Antibody Fv variants against ribosome-binding factor A

Target, ribosome-binding factor A from Peptoniphilaceae: MNSKRTQQISEEVRRAISDVIQNKLKDPRVPDIVSVSRVDVTNDLSFAKVYISFFTNEVEEAMQGINSSKGFIKKELSRMIKLRAMPELIFIHDDSIERGLEMNRLINEVNHGNRRDS

Starting Fv: VH: QVQLQQSGPRLVRPSQTLSLTCAISGDSVSSTSVVWSWIRQSPSRGLEWLGRTYLGTRWRDDYAVSVKSRITVNPDTSRNQFTLQLNSVTPEDTALYYCARSHKKGPDAGLQFQYWGQGTLVTVSS VL: QSALTQPASVSGSPGQSITISCTGTSSDDDELNTISWYQQHPDKAPKVLLYEVSKRASGVSSRFSGSKSGNTASLTISGLQAEDQADYHCSSFNHEEGWVFGGGTKLTVL

In silico complex, binder last:
Amino acid sequence: MNSKRTQQISEEVRRAISDVIQNKLKDPRVPDIVSVSRVDVTNDLSFAKVYISFFTNEVEEAMQGINSSKGFIKKELSRMIKLRAMPELIFIHDDSIERGLEMNRLINEVNHGNRRDS
Amino acid sequence: QVQLQQSGPRLVRPSQTLSLTCAISGDSVSSTSVVWSWIRQSPSRGLEWLGRTYLGTRWRDDYAVSVKSRITVNPDTSRNQFTLQLNSVTPEDTALYYCARSHKKGPDAGLQFQYWGQGTLVTVSS
Amino acid sequence: QSALTQPASVSGSPGQSITISCTGTSSDDDELNTISWYQQHPDKAPKVLLYEVSKRASGVSSRFSGSKSGNTASLTISGLQAEDQADYHCSSFNHEEGWVFGGGTKLTVL
């Protein structure tokens, strides 16, 4: 499978998984606001890395809810997308938004907190 | 110790709304560690989960498909209780109704329906 | 769509072990790992015995144990006692339907 096809499948899978997590999961540990930022599917469809961002302080419990729903997510994905094989889903917490917000906070603290530094 | 005390009418006429209340002591309806459910039991259908409400980042509810068009489960934080409303009832809604609490966080995560109300037998007839 | 099938009745003599089965039509491991078991005496609310297949609720005797194989969960009651005579219900979470209960099993202690 060529790289362009793999990228198309990755984006199609991203949209489908995002819909399932946002609209169909019923695990109470999964927060209201969830973003699937990226999906990386291998060329042979063996694996899909699914990067997920949350708006919650309880990331560990949110990830437990997602991982406990892996079978259901695969089942819904197979109904939504015709794939030659269903990849193994690996859910990864994407903290890049949190890192960006922390960097902006640190920049703001340097600018506003100078009256309390050294 | 957690206790669930039910109240509500025992007789409801067809096409009316069935309303039940579950008062909570020993816990808060606003606890983010638990889920509040209604379950009913009849000889013909056995135990049926009807729906739930719980506080995540906001109040959430989920309802059984069989009643989804007619049911509402609401928290009442000022009275520390939660309610069931089931609209447009028929004789097939005759059942023993229970409220129940489940855990979603902490050491008892996954423990479902550990606390039950005493049950309210509701008859739907003319 | 997943349904839970239990035998309508089982019986045993005091001191024996008995097993009650709960079989789903779906082989979704996520749903089967949510299996819970409830004991219900006449005119009383159900009482949770086990959750997540084999975990005992607080205060539940170790005579009650649970297991899962394939799409079938099992409740085993060892050292059967007269007070174990009751109805037993299994339940699991179905992502499409919500919580689902089996039809129940009446245990008679002879």

The site comprised a target loop from Leu25 to Asp32, an acidic patch at Glu58 and Glu61, and a helical surface around Ser69 and Phe72. In the starting design, CDR-H1 and CDR-H2 met the loop, CDR-H3 reached the acidic patch, CDR-L1 lay on the helical surface, and CDR-L3 touched both loop and helix.

Binder residues are marked VH or VL, and unmarked residues belong to the target. Numbering is sequential along each chain and follows no antibody scheme. All structures and binding outcomes here are predictions, with no experiments behind them.

VH K105F was predicted to be far worse than the starting design. VH Lys105, in CDR-H3, had formed a salt bridge with Glu58 and rested against Glu61. With phenylalanine there, the Fv could not be placed reliably on the target. In this background the charge pair may have been needed to hold the loop in position.

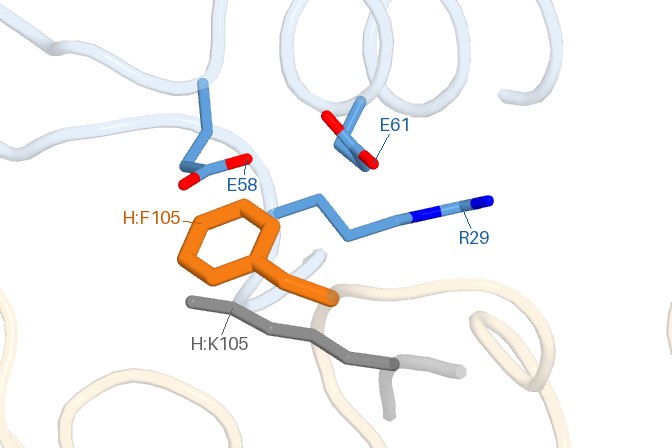
VH K105F near Arg29, Glu58 and Glu61, with the old side chain in gray, the new one in orange and target residues in blue. Throughout, dashed lines are the polar contacts of just the one model drawn; the discussion ignores those that don't recur across predictions.

For VH R60K/K105F, binding was expected to fall steeply. VH Arg60, in CDR-H2, had lain against Asp32 and formed a salt bridge with it. Lysine kept that positive charge, but the variant again gave up the charge facing Glu58 and had no dependable binding mode. Since VH K105F had already fared badly alone, the effect of VH R60K remained unclear.

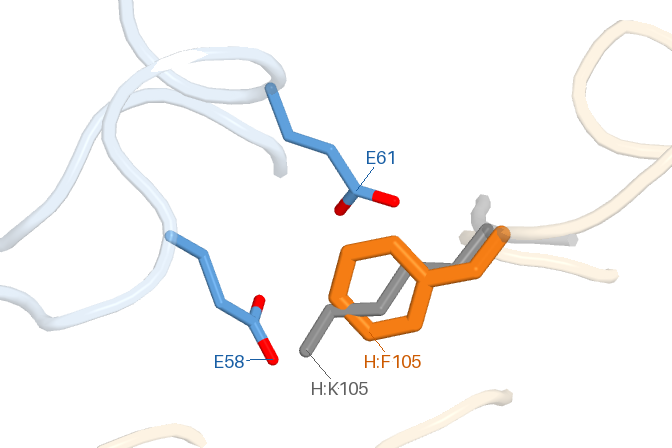
VH K105F beside Glu58 and Glu61, with the variant laid onto the earlier design's pose.

In the VH V35W/VL H95V variant, predicted binding was greatly diminished. VH Val35 in CDR-H1 had touched Pro28, and VL His95 in CDR-L3 had leaned on Phe72. No clear complex emerged afterwards. Tryptophan may have crowded the proline, or valine may have been too short to reach Phe72, but the two effects could not be separated.

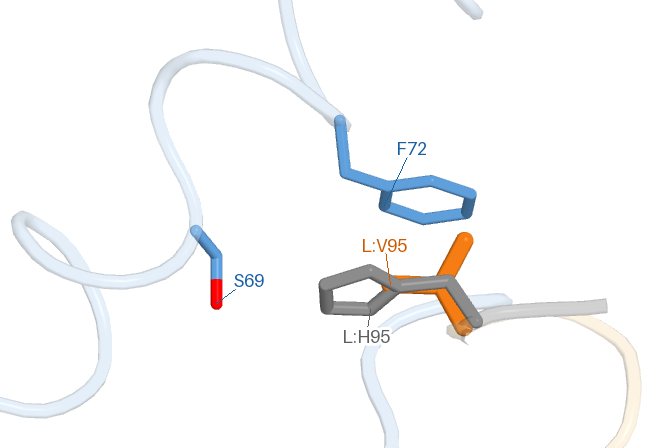
VL H95V beside Ser69 and Phe72, with the variant laid onto the earlier design's pose.

When introduced into the starting design, VL D30Y improved modelled binding, giving a new best design so far. VL Asp30, in CDR-L1, had touched Ser69 and hydrogen-bonded to the backbone of Lys70, Gly71 and Phe72. Tyrosine gave up those bonds and lay across Ser68 and Ser69, while VH Lys105 gained packing against Glu58. The ring's broad surface may have compensated, although the contacts did not make clear why the exchange came out ahead.

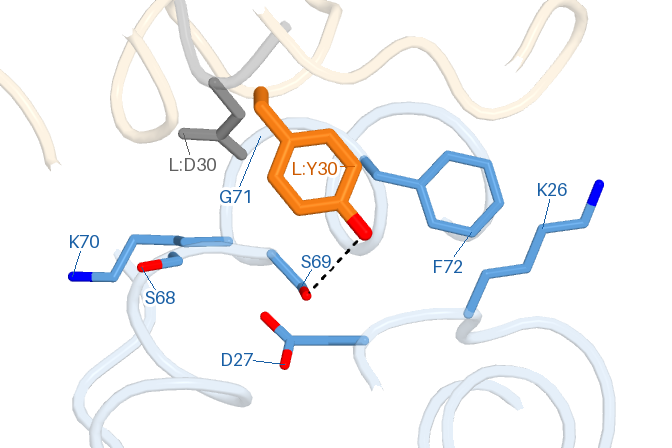
VL D30Y with Lys26, Asp27 and the stretch from Ser68 to Phe72.

The VH G106Y variant brought no appreciable predicted gain or loss and was not carried forward. The backbone of VH Gly106, in CDR-H3, had hydrogen-bonded to Glu61, whereas tyrosine rested on Glu60. The VH Ala109 backbone gained a hydrogen bond to Arg29, and VH Leu111 met Pro28 and Arg29, but VL His95 lost its packing against Lys26. These changes apparently cancelled out.

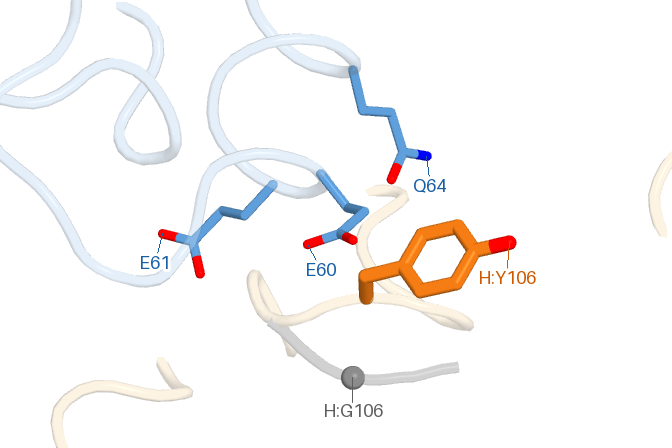
VH G106Y near Glu60, Glu61 and Gln64, with the old binder laid onto the new pose.

For predicted binding, VL E52D was harmful. VL Glu52, in CDR-L2, had formed a salt bridge with Arg29, and aspartate made no lasting contact with the target. The charge was unchanged, so the likely cause was reach: aspartate is one methylene shorter.

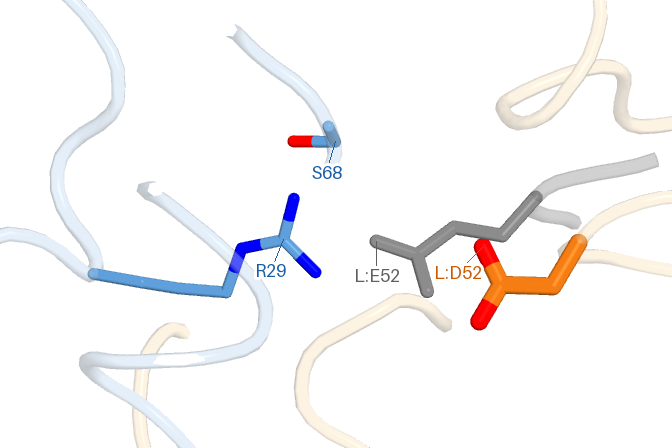
VL E52D with Arg29 and Ser68.

VH G110Y/VL H95S was computed to be far worse than the best design so far. VH Gly110, in CDR-H3, had only grazed Arg29. VL His95 had nestled against Leu25, Lys26 and Phe72, and had hydrogen-bonded with Lys26. The variant found no convincing placement. Serine probably could not replace the ring's packing, and tyrosine may not have fitted in place of glycine, but neither replacement was tested alone.

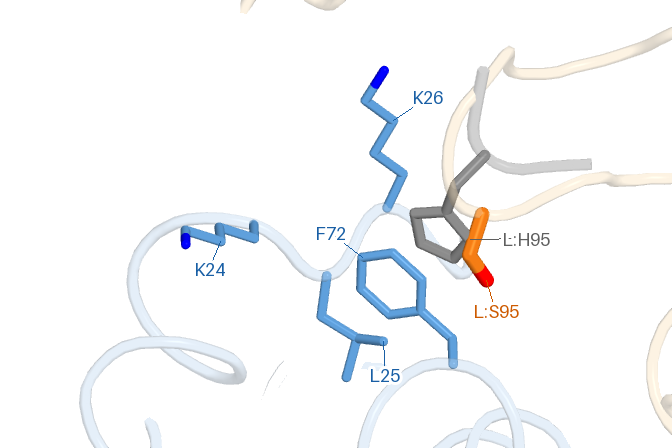
VL H95S with Lys24, Leu25, Lys26 and Phe72.

For VL D29E/E52Y, binding was expected to drop sharply. VL Asp29, in CDR-L1, had made only marginal contact with Gly71, while VL Glu52 had paired with Arg29. The new complex was too uncertain to interpret. Loss of that salt bridge would fit the result for VL E52D, though VL D29E may also have contributed.

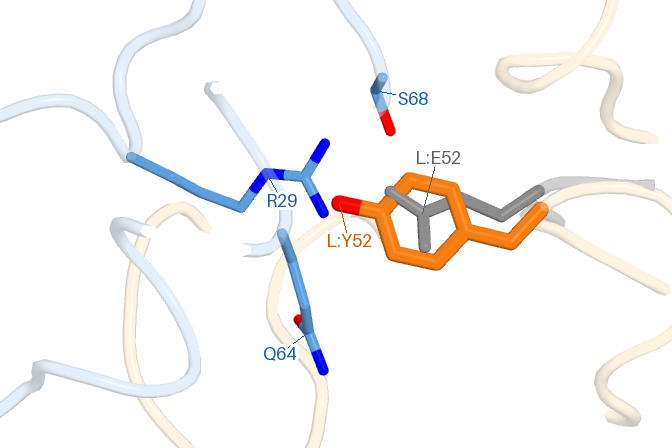
VL E52Y near Arg29, Gln64 and Ser68, with the variant laid onto the earlier design's pose.

With VH K105F made in the design carrying VL Tyr30, predicted binding was enhanced, and this became the best design so far. Here VH Lys105 had merely packed against Glu58, without a salt bridge. Phenylalanine spread over Arg29, Glu58 and Glu61, whose methylene groups can support an aromatic ring. The same replacement had been very damaging in the starting design, perhaps because the lysine there had a charge pair to lose.

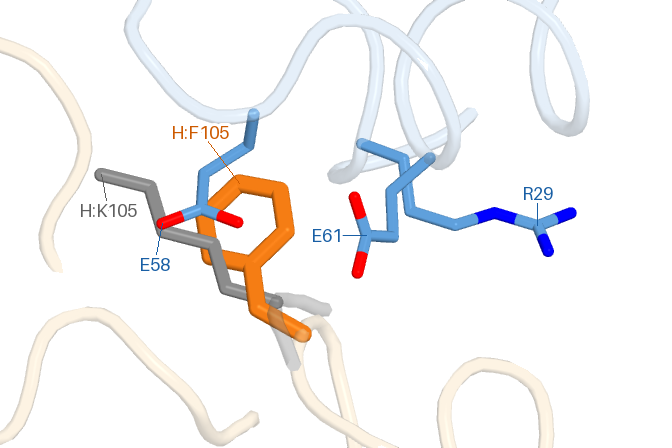
VH K105F with Arg29, Glu58 and Glu61.

When introduced into this design, VH F105E severely impaired modelled binding. The ring that had covered Arg29, Glu58 and Glu61 was gone, and no reliable arrangement remained. Glutamate offered less nonpolar surface and was probably repelled by the acidic patch.

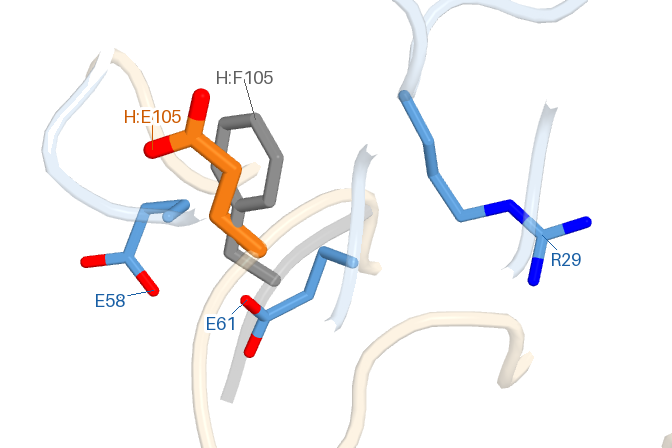
VH F105E with Arg29, Glu58 and Glu61.

The VH K104N variant was predicted to bind far more weakly and was dropped. VH Lys104, in CDR-H3, had lain along Pro28 and Arg29, and with asparagine the position of the Fv became uncertain. The lysine had formed no salt bridge with the target, so its value may have been its long aliphatic stem, which a short polar amide cannot supply.

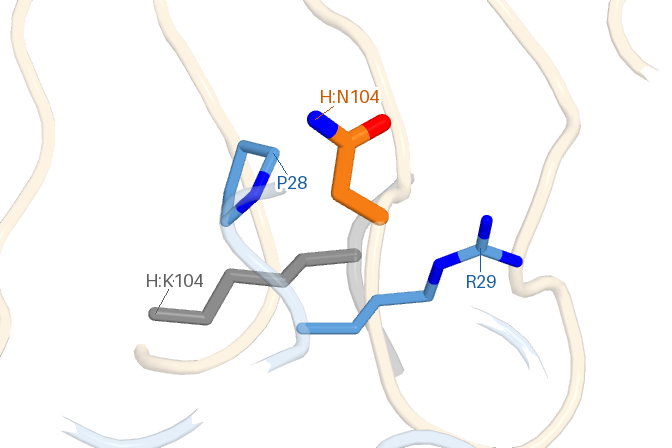
VH K104N beside Pro28 and Arg29, with the variant laid onto the earlier design's pose.

For computed binding, VH R52I/K104M was very harmful. VH Arg52, in CDR-H2, had hydrogen-bonded to the Lys26 backbone and, like VH Lys104, had pressed against Pro28. The variant gave no trustworthy structure. Isoleucine has no side-chain hydrogen bond donor, and methionine keeps much of lysine's length without its charge, so either replacement could have been responsible.

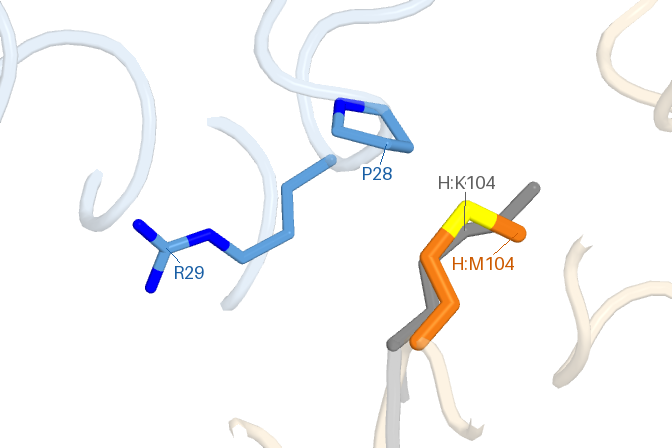
VH K104M with Pro28 and Arg29.

VL H95N was predicted to be worse. Asparagine kept a hydrogen bond to the Lys26 backbone and the contact with Phe72. It lost the histidine's packing against Leu25 and Lys26, as well as the bond from its own backbone to Lys26. VL Glu96 also came close to the like-charged Glu76. A polar group alone seemed to be an incomplete substitute for the imidazole ring.

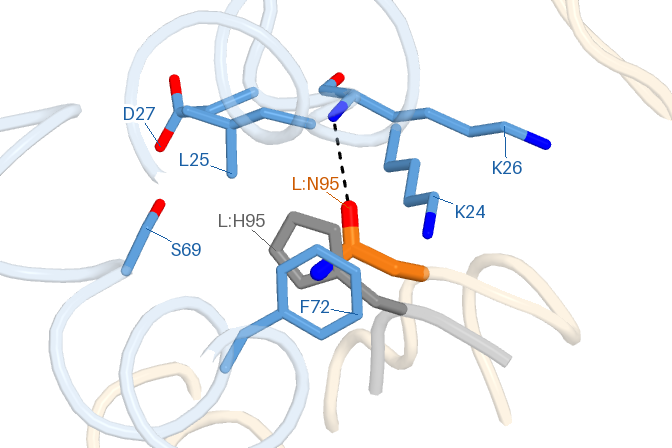
VL H95N with Lys24 through Asp27, Ser69 and Phe72.

For VH Y54I, binding was expected to fall. Isoleucine at this CDR-H2 position still touched Pro28, as tyrosine had, but the Fv shifted. VH Thr57 gained packing with Phe55, VH Arg60 with Asp32, and VL His95 with Ser69. Meanwhile Arg29 lost its contact with VH Lys104 and its salt bridge with VL Glu52, and VL His95 left Leu25. Aromatic faces stack well on proline, and the branched side chain may have seated the whole interface less favorably.

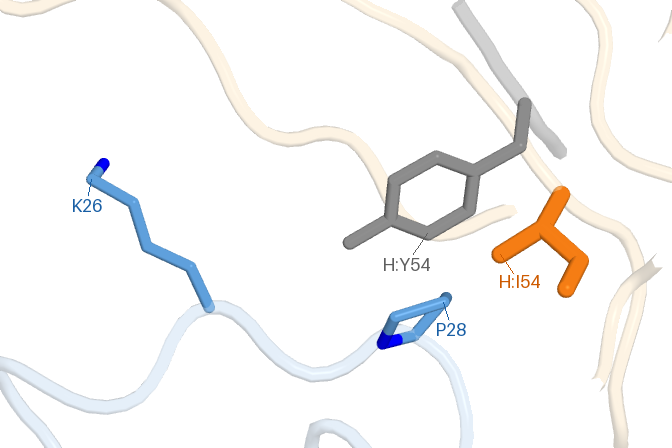
VH Y54I with Lys26 and Pro28.

In the VL Y30D/G98L variant, predicted binding was enhanced, and both replacements were kept. By this stage VL Tyr30 had no persistent target contact. The restored aspartate touched Ser68 and Ser69 and again hydrogen-bonded to the backbone of Lys70, Gly71 and Phe72. In CDR-L3, VL Leu98 packed against Lys26, where glycine had made no stable contact. VL Phe93 also reached Asp27, and VL His95 bonded to Ser69.

Against those gains, VH Arg52 no longer packed against Pro28, VH Lys104 left Arg29, the VL His95 backbone lost its bond to Lys26, and VL Glu96 approached Glu76. Both the backbone bonds and the leucine packing were plausible sources of the improvement, and neither was isolated.

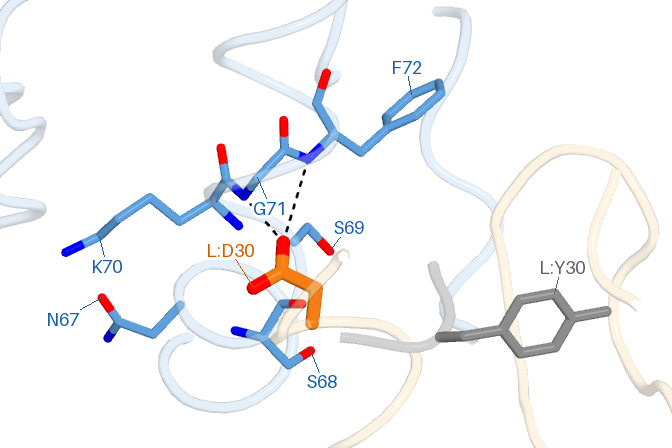
VL Y30D beside Asn67 through Phe72, with the old binder laid onto the new pose.

That variant was the best overall. It differed from the start only by VH K105F/VL G98L and was predicted to bind far better, with moderate confidence in the modelled interface.

Final Fv: VH: QVQLQQSGPRLVRPSQTLSLTCAISGDSVSSTSVVWSWIRQSPSRGLEWLGRTYLGTRWRDDYAVSVKSRITVNPDTSRNQFTLQLNSVTPEDTALYYCARSHKFGPDAGLQFQYWGQGTLVTVSS VL: QSALTQPASVSGSPGQSITISCTGTSSDDDELNTISWYQQHPDKAPKVLLYEVSKRASGVSSRFSGSKSGNTASLTISGLQAEDQADYHCSSFNHEELWVFGGGTKLTVL

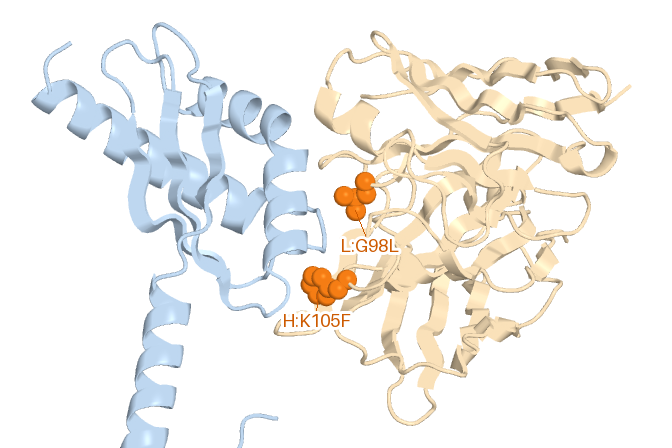
The whole final complex, with the target in pale blue, the binder in pale orange and side chains that differ from the start as orange spheres.

Taken together, the predictions favored a binder that enclosed the target loop from Lys26 to Arg29. Pro28 was surrounded by VH Val35, VH Tyr54, VH Lys104 and VH Leu111, with an aromatic ring preferred at VH 54 and the long lysine at VH 104. Lys26 received a backbone hydrogen bond from VH Arg52, a salt bridge from the framework residue VH Asp62, and nonpolar packing from VL Phe93 and VL Leu98. Histidine at VL 95 linked this loop to Phe72, and glutamate was preferred at VL 52 near Arg29, although that salt bridge was not evident in the final complex.

Around this core, VH Thr57 and VH Arg60 held Asp32, and VL Asp30 engaged the helical backbone. Phenylalanine at VH 105 suited the surface of Glu58 and Glu61, but only in designs that also carried VL Tyr30 or VL Leu98, so it needs checking in each new background. The predictions argued against a negative charge at VH 105, shorter side chains at VH 104 or VL 52, and loss of the ring at VH 54 or VL 95.